# Substitutions in a minibinder directed at a PqqD family protein

The target is a PqqD family protein from Sulfolobaceae, or possibly one domain of it, with the sequence: MKKFDDCCNPKRESASDFLMSQKYVGRNLEGYKCEVIKTQKGNVQIFWKKEGEKIDLRYYSPSCFTTKIALEALCEWINNGEVKNAKEAIEKLSKIKGYKITEDVKNLVYEIFTRVI

The starting design is a helical minibinder of 71 residues: SIFMEIARMLQSREFLEEMVRRHSTARDAGDHILEYIMEREDRITPEEQDELIRLLARFLRAFERLKRALQ

Folding the sequences together gives this model.
Amino acid sequence: MKKFDDCCNPKRESASDFLMSQKYVGRNLEGYKCEVIKTQKGNVQIFWKKEGEKIDLRYYSPSCFTTKIALEALCEWINNGEVKNAKEAIEKLSKIKGYKITEDVKNLVYEIFTRVI
Amino acid sequence: SIFMEIARMLQSREFLEEMVRRHSTARDAGDHILEYIMEREDRITPEEQDELIRLLARFLRAFERLKRALQ
Repeated sequence: MKKFDDCCNPKRESASDFLMSQKYVGRNLEGYKCEVIKTQKGNVQIFWKKEGEKIDLRYYSPSCFTTKIALEALCEWINNGEVKNAKEAIEKLSKIKGYKITEDVKNLVYEIFTRVI
Repeated sequence: SIFMEIARMLQSREFLEEMVRRHSTARDAGDHILEYIMEREDRITPEEQDELIRLLARFLRAFERLKRALQ
């Protein structure tokens, strides 16, 4: 599969980019591992599978824009190999334009890496 | 309620026109509005948040249409 990294696949950089184009939302995914993670803002479901070194991470979160933006960005970065650990992911989340990372989101990121990686 | 205030604002032609004047792109306008919402998200139910996403998407499409019409 050819990489789409120009005008066909513009990089998402801001809070609205991630929220308005949610590509990694999943529900009832056959063949995926599933975990529920509790947050201060509500429960988050994550779904993942590993095929060799490739990770296919998806999520479902019924609440909180702050959480949805973080999950969408994290899925993109993990699935594309752009972050290796929770610390790198938190650093990138802190740089999303129009987004202020919270401690609750930092904990969520650590919980996800513990389970998936 | 915070939800009703934001929902009314997102459906206001006056607000749409103001945001088109203040912002160059739908992305900038959307980020501004989202920052306001996220600071108040504890007072908005999950169902209300889902509705706000739909209203915001419609608002930003209207923003783009109006921006193009003014060029």

The site on the target includes the helical residues Ala15, Ser16, Asp17, Leu19 and Met20 and a separate helical group, Phe65, Thr66, Lys68 and Ile69. Loops contribute Ser14, Gln22, Lys41, Pro62, Cys64, Lys97, Gly98 and Tyr99. The binder faces this surface with helices 3 and 4 and the loop between them.

All complexes described here are computed models, and the binding outcomes are predicted from them rather than measured. Each mutant is built on, and compared with, the baseline, meaning the best design up to that point.

## L34Q

Predicted binding is much weaker with L34Q. The binder's Leu34, in helix 3, rests against Ala15, Ser16, Leu19 and Phe65 of the target, whereas the glutamine mutant cannot be placed with confidence. A polar amide probably finds too few hydrogen-bond partners on this largely nonpolar patch.

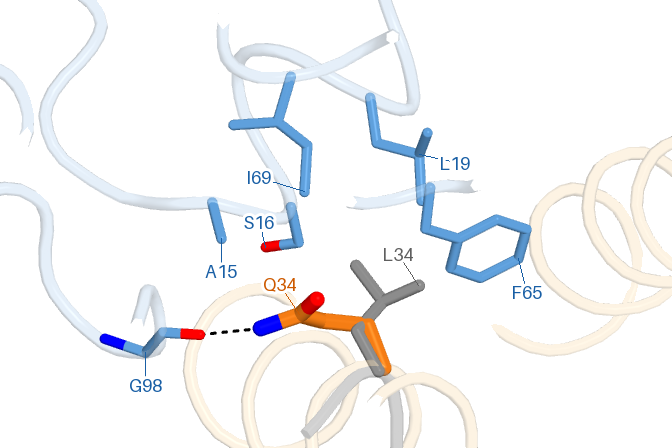
L34Q beside target Ala15, Ser16, Leu19 and Phe65, with the old side chain in gray, the new one in orange and the target's residues in blue. In every panel, a dashed line is a polar contact in that particular model; a bond that most other predictions lack is treated as absent in the text.

## M38W+I53L+A57R

Predicted affinity falls sharply for M38W+I53L+A57R. In helix 3, Trp38 keeps the methionine's contacts with target Ile69 and Tyr99 but exchanges Phe65 for Ala15 and Gly98. In helix 4, Leu53 meets target Leu19 and Phe65 as isoleucine did, while Arg57, replacing an alanine that only grazed Met20, lies against that residue and hydrogen-bonds to the Leu19 backbone.

Elsewhere, binder Leu60 gains target Met20, but Leu34 loses Ala15 and Glu41 loses its bonds to the backbone of target Phe65 and Thr66. The bulky indole may disturb the fit, although no single substitution can be blamed.

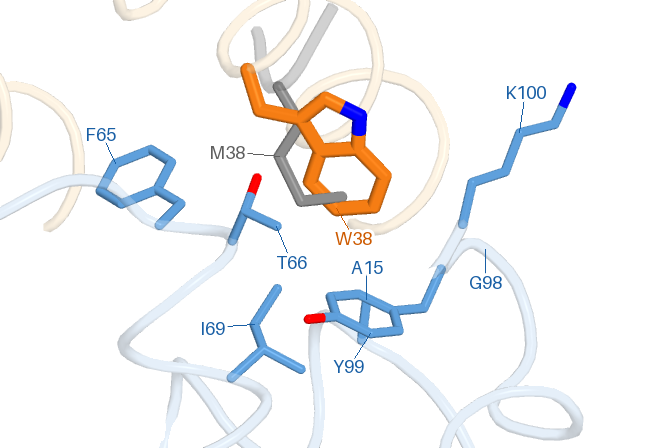
M38W near target Ala15, Phe65, Ile69, Gly98 and Tyr99.

## D50W

The D50W mutant is inferior by the score. Neither aspartate nor tryptophan at this helix 4 position holds a steady contact with the target, so the contacts leave the loss unexplained.

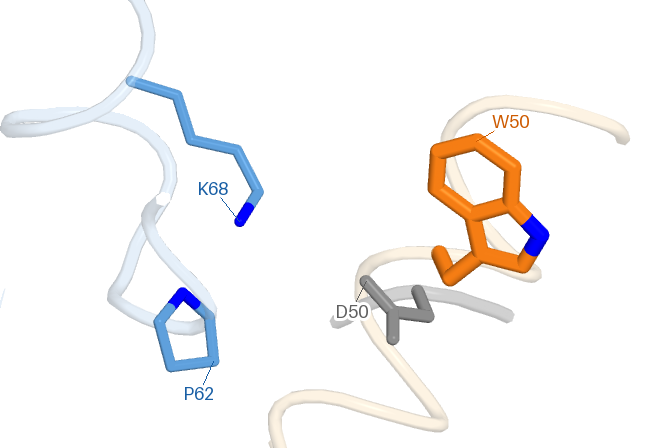
D50W with target Pro62 and Lys68.

## R27V+P46L+L52R

With R27V+P46L+L52R, predicted binding is greatly reduced and the modeled placement is unreliable. In the baseline, Arg27 of helix 3 lies against target Ser14 and forms a salt bridge with Asp17. In helix 4, Pro46 touches target Ser63 and Leu52 brushes Phe65. Removing the salt bridge and bringing a charge near the aromatic ring could each be costly.

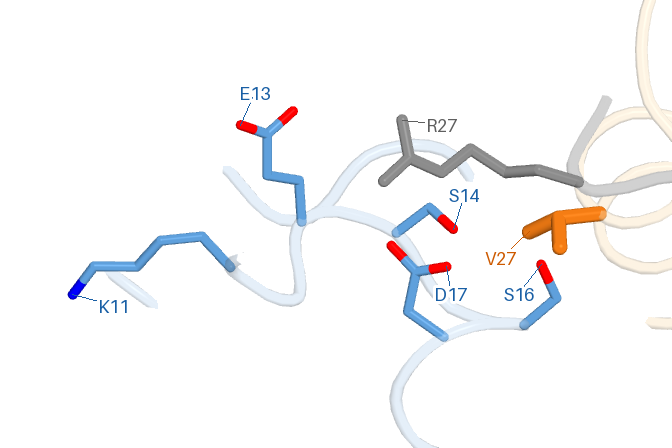
R27V laid onto the earlier design's pose, near target Ser14, Ser16 and Asp17.

## Q49F

Predicted binding is stronger with Q49F, which becomes the baseline. The binder's Gln49, in helix 4, hydrogen-bonds to the backbone of target Cys64 and touches Phe65. Phenylalanine gives up the bond and lies against both residues, while binder Met38 gains a contact with Thr66. Covering this nonpolar surface with a ring appears to be worth more than the hydrogen bond.

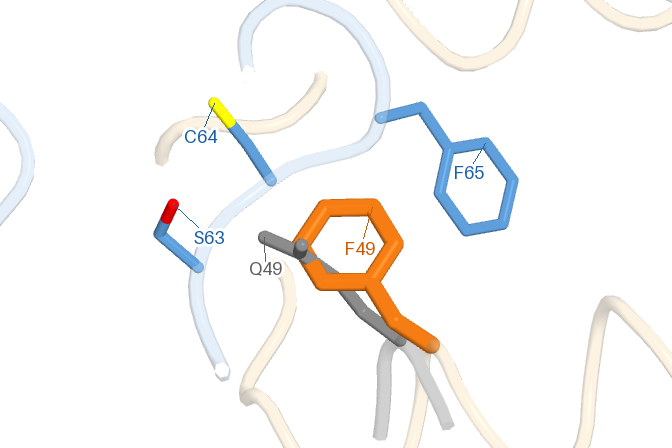
Q49F beside target Ser63, Cys64 and Phe65.

## E41A

E41A makes predicted affinity fall steeply. From the loop between helices 3 and 4, the binder's Glu41 forms a salt bridge with the target's Lys41, touches Cys64 and hydrogen-bonds to both the side chain and backbone of Thr66. Alanine can supply none of these polar interactions, and the mutant has no dependable binding geometry, suggesting that the carboxylate anchors the loop.

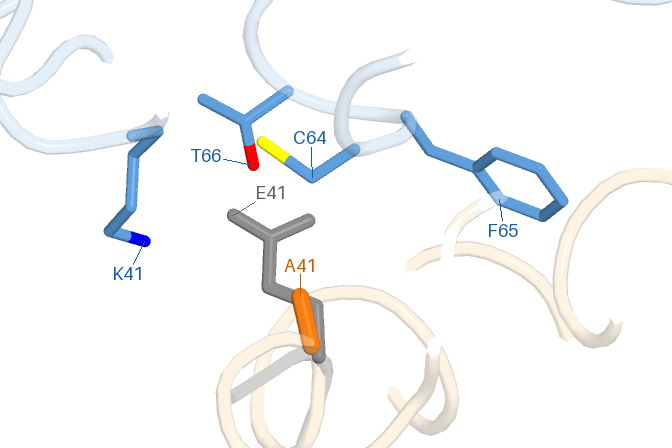
E41A laid onto the earlier design's pose, with target Lys41, Cys64, Phe65 and Thr66.

## R27S

Predicted binding is weaker for R27S. The binder's serine hydrogen-bonds to target Ser14 and, through its own backbone, to Ser16, but the arginine's salt bridge with Asp17 is gone. In this setting the new bonds apparently do not make up for it.

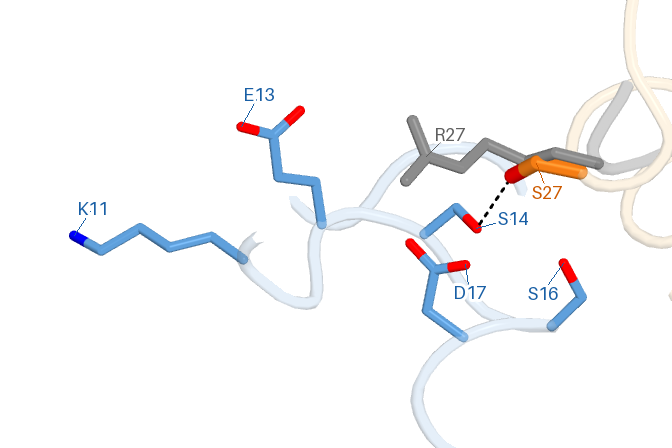
R27S near target Ser14, Ser16 and Asp17.

## I37D+E41G+P46Y

The mutant I37D+E41G+P46Y is far inferior by the score, and its position on the target is uncertain. It puts a charge in helix 3 where Ile37 met target Phe65, removes the Glu41 side chain, and replaces Pro46, which in this baseline touches target Pro62. Given the E41A result, losing the glutamate may be enough to explain the outcome, so little can be concluded about the other substitutions.

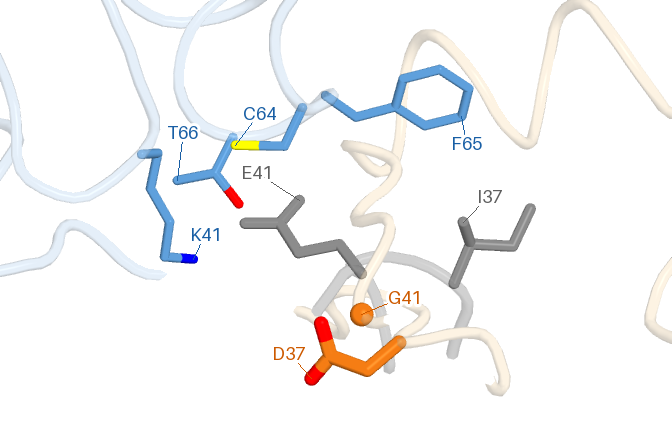
E41G and I37D laid onto the earlier design's pose, near target Lys41, Cys64, Phe65 and Thr66.

## R27S+D31N+A57T

Predicted binding is much reduced by R27S+D31N+A57T. Ser27 hydrogen-bonds to target Ser14 and Asp17 in place of the salt bridge. In helix 3, Asn31 retains the aspartate's bonds to target Ser14 and the Ser16 backbone and adds one to the Ala15 backbone, but loses the Ser16 side chain. Thr57, like alanine, only skims target Met20.

The loss exceeds that of R27S alone, which implicates the additional substitutions. A carboxylate at position 31 may suit the target's hydroxyls and backbone NH groups better than a neutral amide, but D31N is not isolated here.

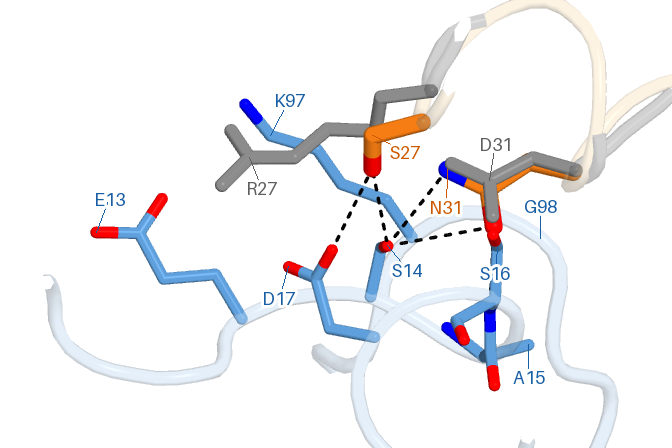
D31N and R27S with target Ser14, Ala15, Ser16 and Asp17.

## R27K

Predicted affinity drops markedly with R27K, and no convincing complex emerges. Lysine keeps the positive charge, so charge alone does not account for arginine's role beside target Ser14 and Asp17. The reach and flat shape of the guanidinium group may matter, though the contacts do not explain why lysine fares worse than serine.

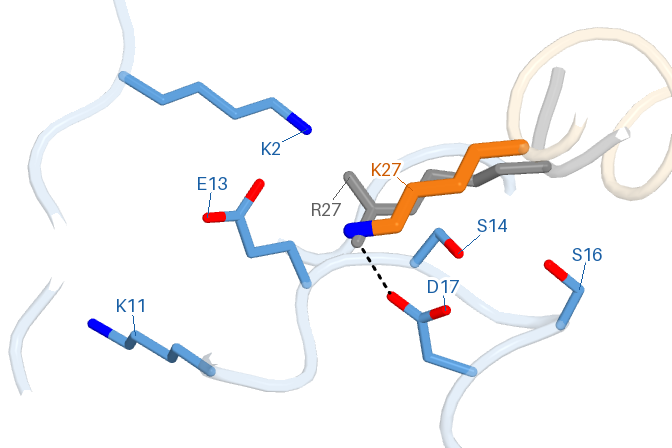
R27K near target Glu13, Ser14, Ser16 and Asp17.

## L34I+D42N+L56Y

For L34I+D42N+L56Y, predicted binding is far weaker and the docking is uncertain. Isoleucine branches closer to the backbone than leucine and may fit poorly between target Ala15, Leu19 and Phe65. Asn42, in the binder's loop, lacks the charge that paired aspartate with target Lys41, and Tyr56, in helix 4, adds bulk where leucine met target Met20. Any of these could contribute.

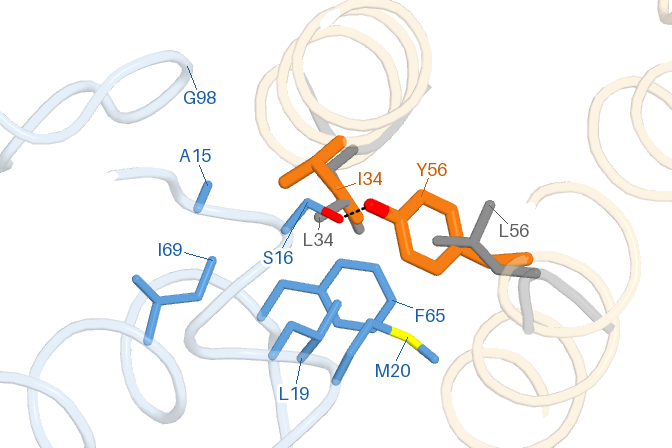
L34I and L56Y with target Ala15, Leu19, Met20 and Phe65.

## A26P+R27S+I53E

Predicted affinity rises with A26P+R27S+I53E, and the whole set is carried forward into the baseline. In helix 3, Pro26 lightly touches target Ser16, where alanine had no steady contact. Ser27 trades the arginine's salt bridge for a hydrogen bond to Asp17 and bonds to Ser16 through its backbone.

Glu53 gives up the isoleucine's contact with target Leu19 but stays against Phe65, while forming a hydrogen bond with Gln22 and a salt bridge with Lys68. Binder Leu60 gains target Met20, whereas Asp42 loses Lys41 and Pro46 loses Pro62.

Since R27S alone is unfavorable, the gain presumably depends on its companions. Glutamate seems suited to the border of the nonpolar patch, where its methylene groups can cover Phe65 while its carboxylate reaches polar partners.

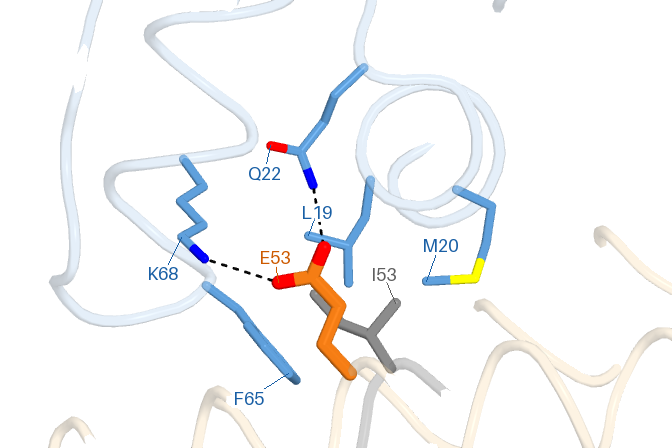
I53E among target Leu19, Gln22, Phe65 and Lys68.

## D28E

Predicted binding is essentially unchanged by D28E, which is not retained. The baseline's Asp28, in helix 3, forms a salt bridge with target Lys97, while the longer glutamate holds no steady contact. Binder Phe49 and Asp50 gain contacts with target Ser63, and Asp50 loses a salt bridge with Lys68. Either the lost ion pairs contribute little or the new contacts offset them.

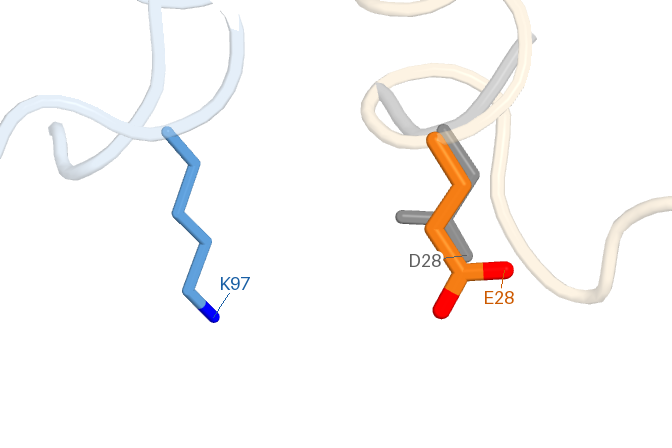
D28E with target Lys97.

## E17R

The E17R mutant is about level with the baseline by the score and is not adopted. Binder position 17 lies in helix 2, and neither side chain engages the target steadily, consistent with a charge reversal having little effect.

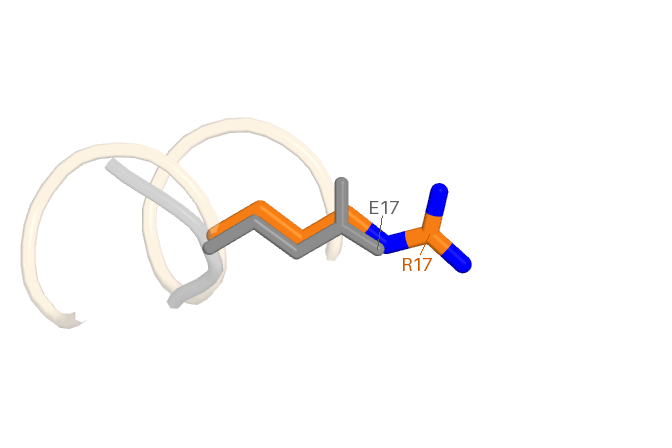
E17R, with no target residue close enough to be drawn.

## G30K+E35L+A57Q

G30K+E35L+A57Q leaves predicted binding much weaker. In helix 3, Lys30 presses against target Ser16, which glycine only brushed, and Leu35 keeps just a trace of the glutamate's contact with Gly98. Gln57 makes fuller contact with target Met20 than alanine did.

Meanwhile, binder Ser27 loses its hydrogen bonds to target Ser16 and Asp17, and Asp31 loses its bond to Ser14. A long side chain at position 30 may crowd this network apart, although the effects of the substitutions cannot be separated.

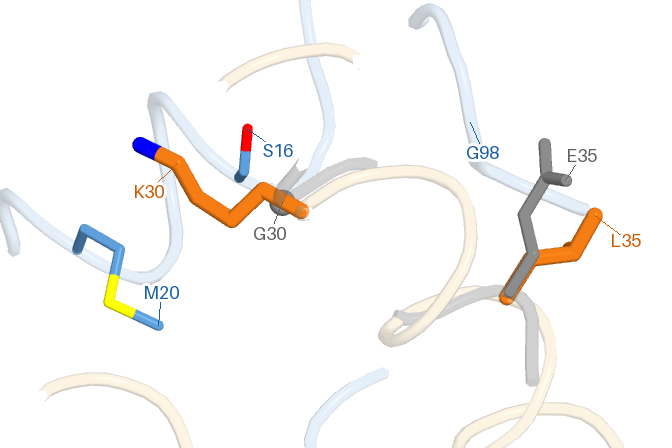
E35L and G30K with target Ser16, Met20 and Gly98.

## E41I

Predicted affinity falls a long way with E41I. The binder's isoleucine touches target Thr66 but cannot hydrogen-bond to it, and both the Lys41 salt bridge and the Cys64 contact disappear. New contacts of binder Asp31 with Ser14 and Lys97, and of Glu53 with Leu19, do not compensate. Together with E41A, this suggests that the position needs the carboxylate and that nonpolar bulk is no replacement.

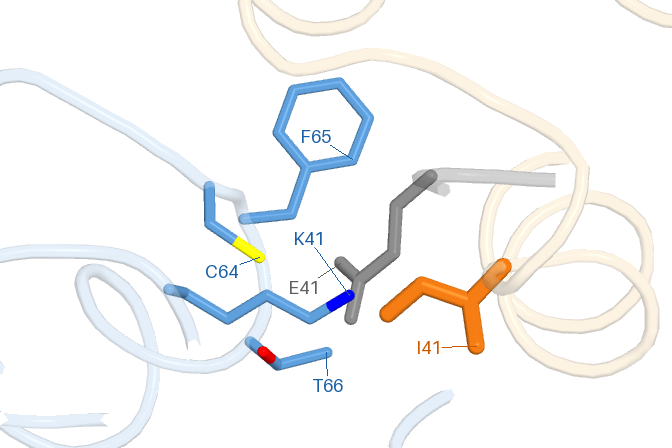
E41I beside target Lys41, Cys64, Phe65 and Thr66.

## P26A

Restoring alanine through P26A leaves predicted binding about the same, and the baseline keeps its proline. Both residues make only glancing contact with target Ser16. Proline therefore seems unnecessary for the gain from A26P+R27S+I53E, leaving I53E as the likeliest source, alone or in concert with Ser27.

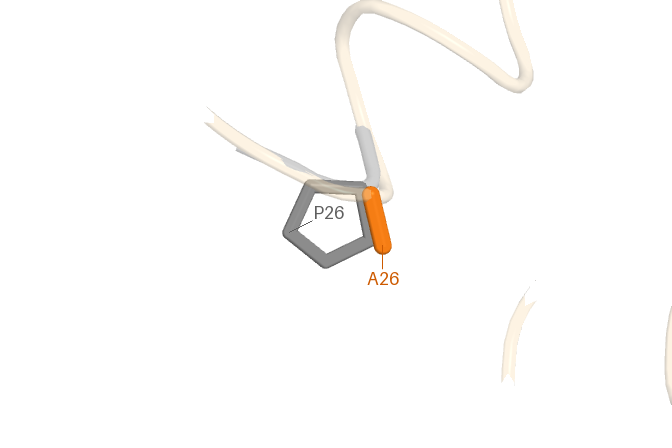
P26A, with no target residue near enough to be shown.

## D28S

With D28S, predicted affinity holds roughly steady and the baseline stands. Serine loses the salt bridge to target Lys97 and makes no lasting contact in its place. As with D28E, the ion pair appears dispensable, perhaps because water competes well for charges at the edge of an interface.

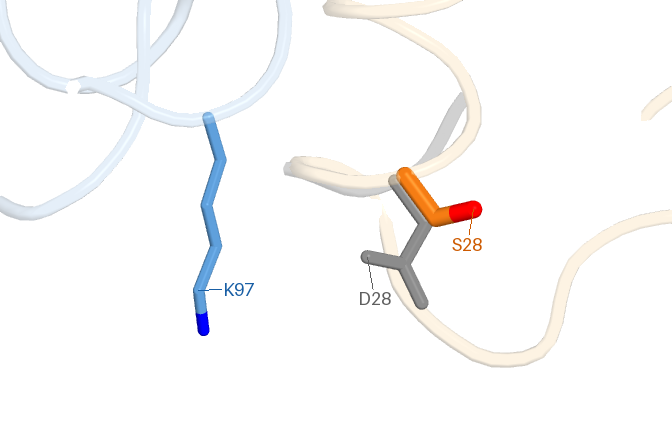
D28S with target Lys97.

## E35D+M38S+L56V

Predicted binding is reduced when E35D+M38S+L56V shortens each of these binder side chains. Asp35 leaves target Gly98 and only grazes Lys100, while Val56 still meets Met20. Ser38 keeps a faint contact with target Thr66 but abandons the methionine's contacts with Phe65, Ile69 and Tyr99. That loss of nonpolar packing is a plausible cause, though M38S is not tested alone.

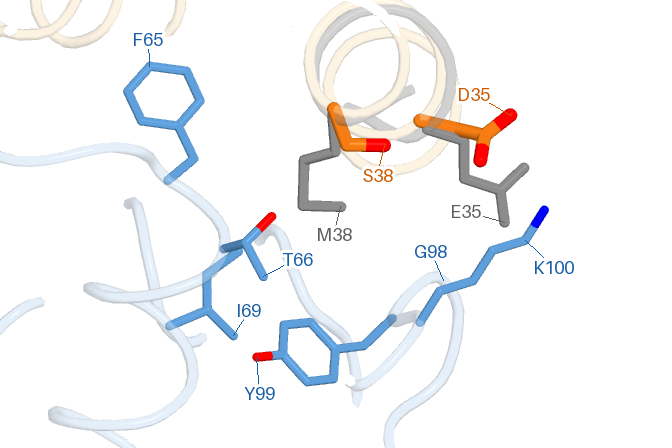
M38S and E35D near target Phe65, Thr66, Ile69, Gly98 and Tyr99.

## The resulting design and the target's preferences

The best design overall carries A26P+R27S+Q49F+I53E. Its interface is modeled with confidence, and its predicted binding is much stronger than that of the starting design.

Its sequence is: SIFMEIARMLQSREFLEEMVRRHSTPSDAGDHILEYIMEREDRITPEEFDELERLLARFLRAFERLKRALQ

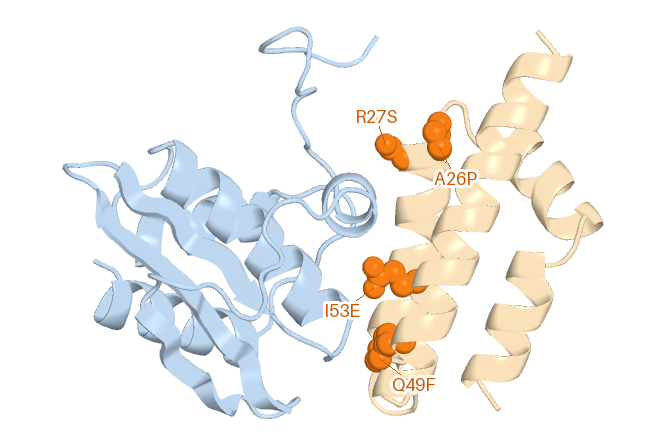
The whole final complex, with the target in pale blue, the binder in pale orange and side chains that differ from the start as orange spheres.

The predictions favor a nonpolar center built around the target's Phe65. On the binder, this means leucine at position 34, against target Ala15 and Leu19, and phenylalanine at 49, against Cys64 and Phe65, both supported by single substitutions. Met38 extends the packing to target Ile69 and Tyr99, Ile37 and Leu52 add to the cover of Phe65, and Leu56 and Leu60 meet Met20, although their individual contributions are unresolved.

Around this center, the predictions favor well-placed carboxylates. The clearest is binder Glu41, facing target Lys41 and Thr66. On less direct evidence, Glu53 suits target Gln22 and Lys68, and Asp31 suits the stretch from Ser14 to Ser16. Binder position 27 depends on context: arginine is preferred as a lone choice, but serine is accommodated alongside Glu53. Positions 17, 26 and 28 tolerate the alternatives tried.

The changes to avoid are glutamine at binder position 34, loss of the carboxylate at 41, lysine at 27 and tryptophan at 50. Combined substitutions also argue, more tentatively, against a much larger or smaller residue at 38 and against a long side chain at 30, beside the hydrogen bonds to target Ser16.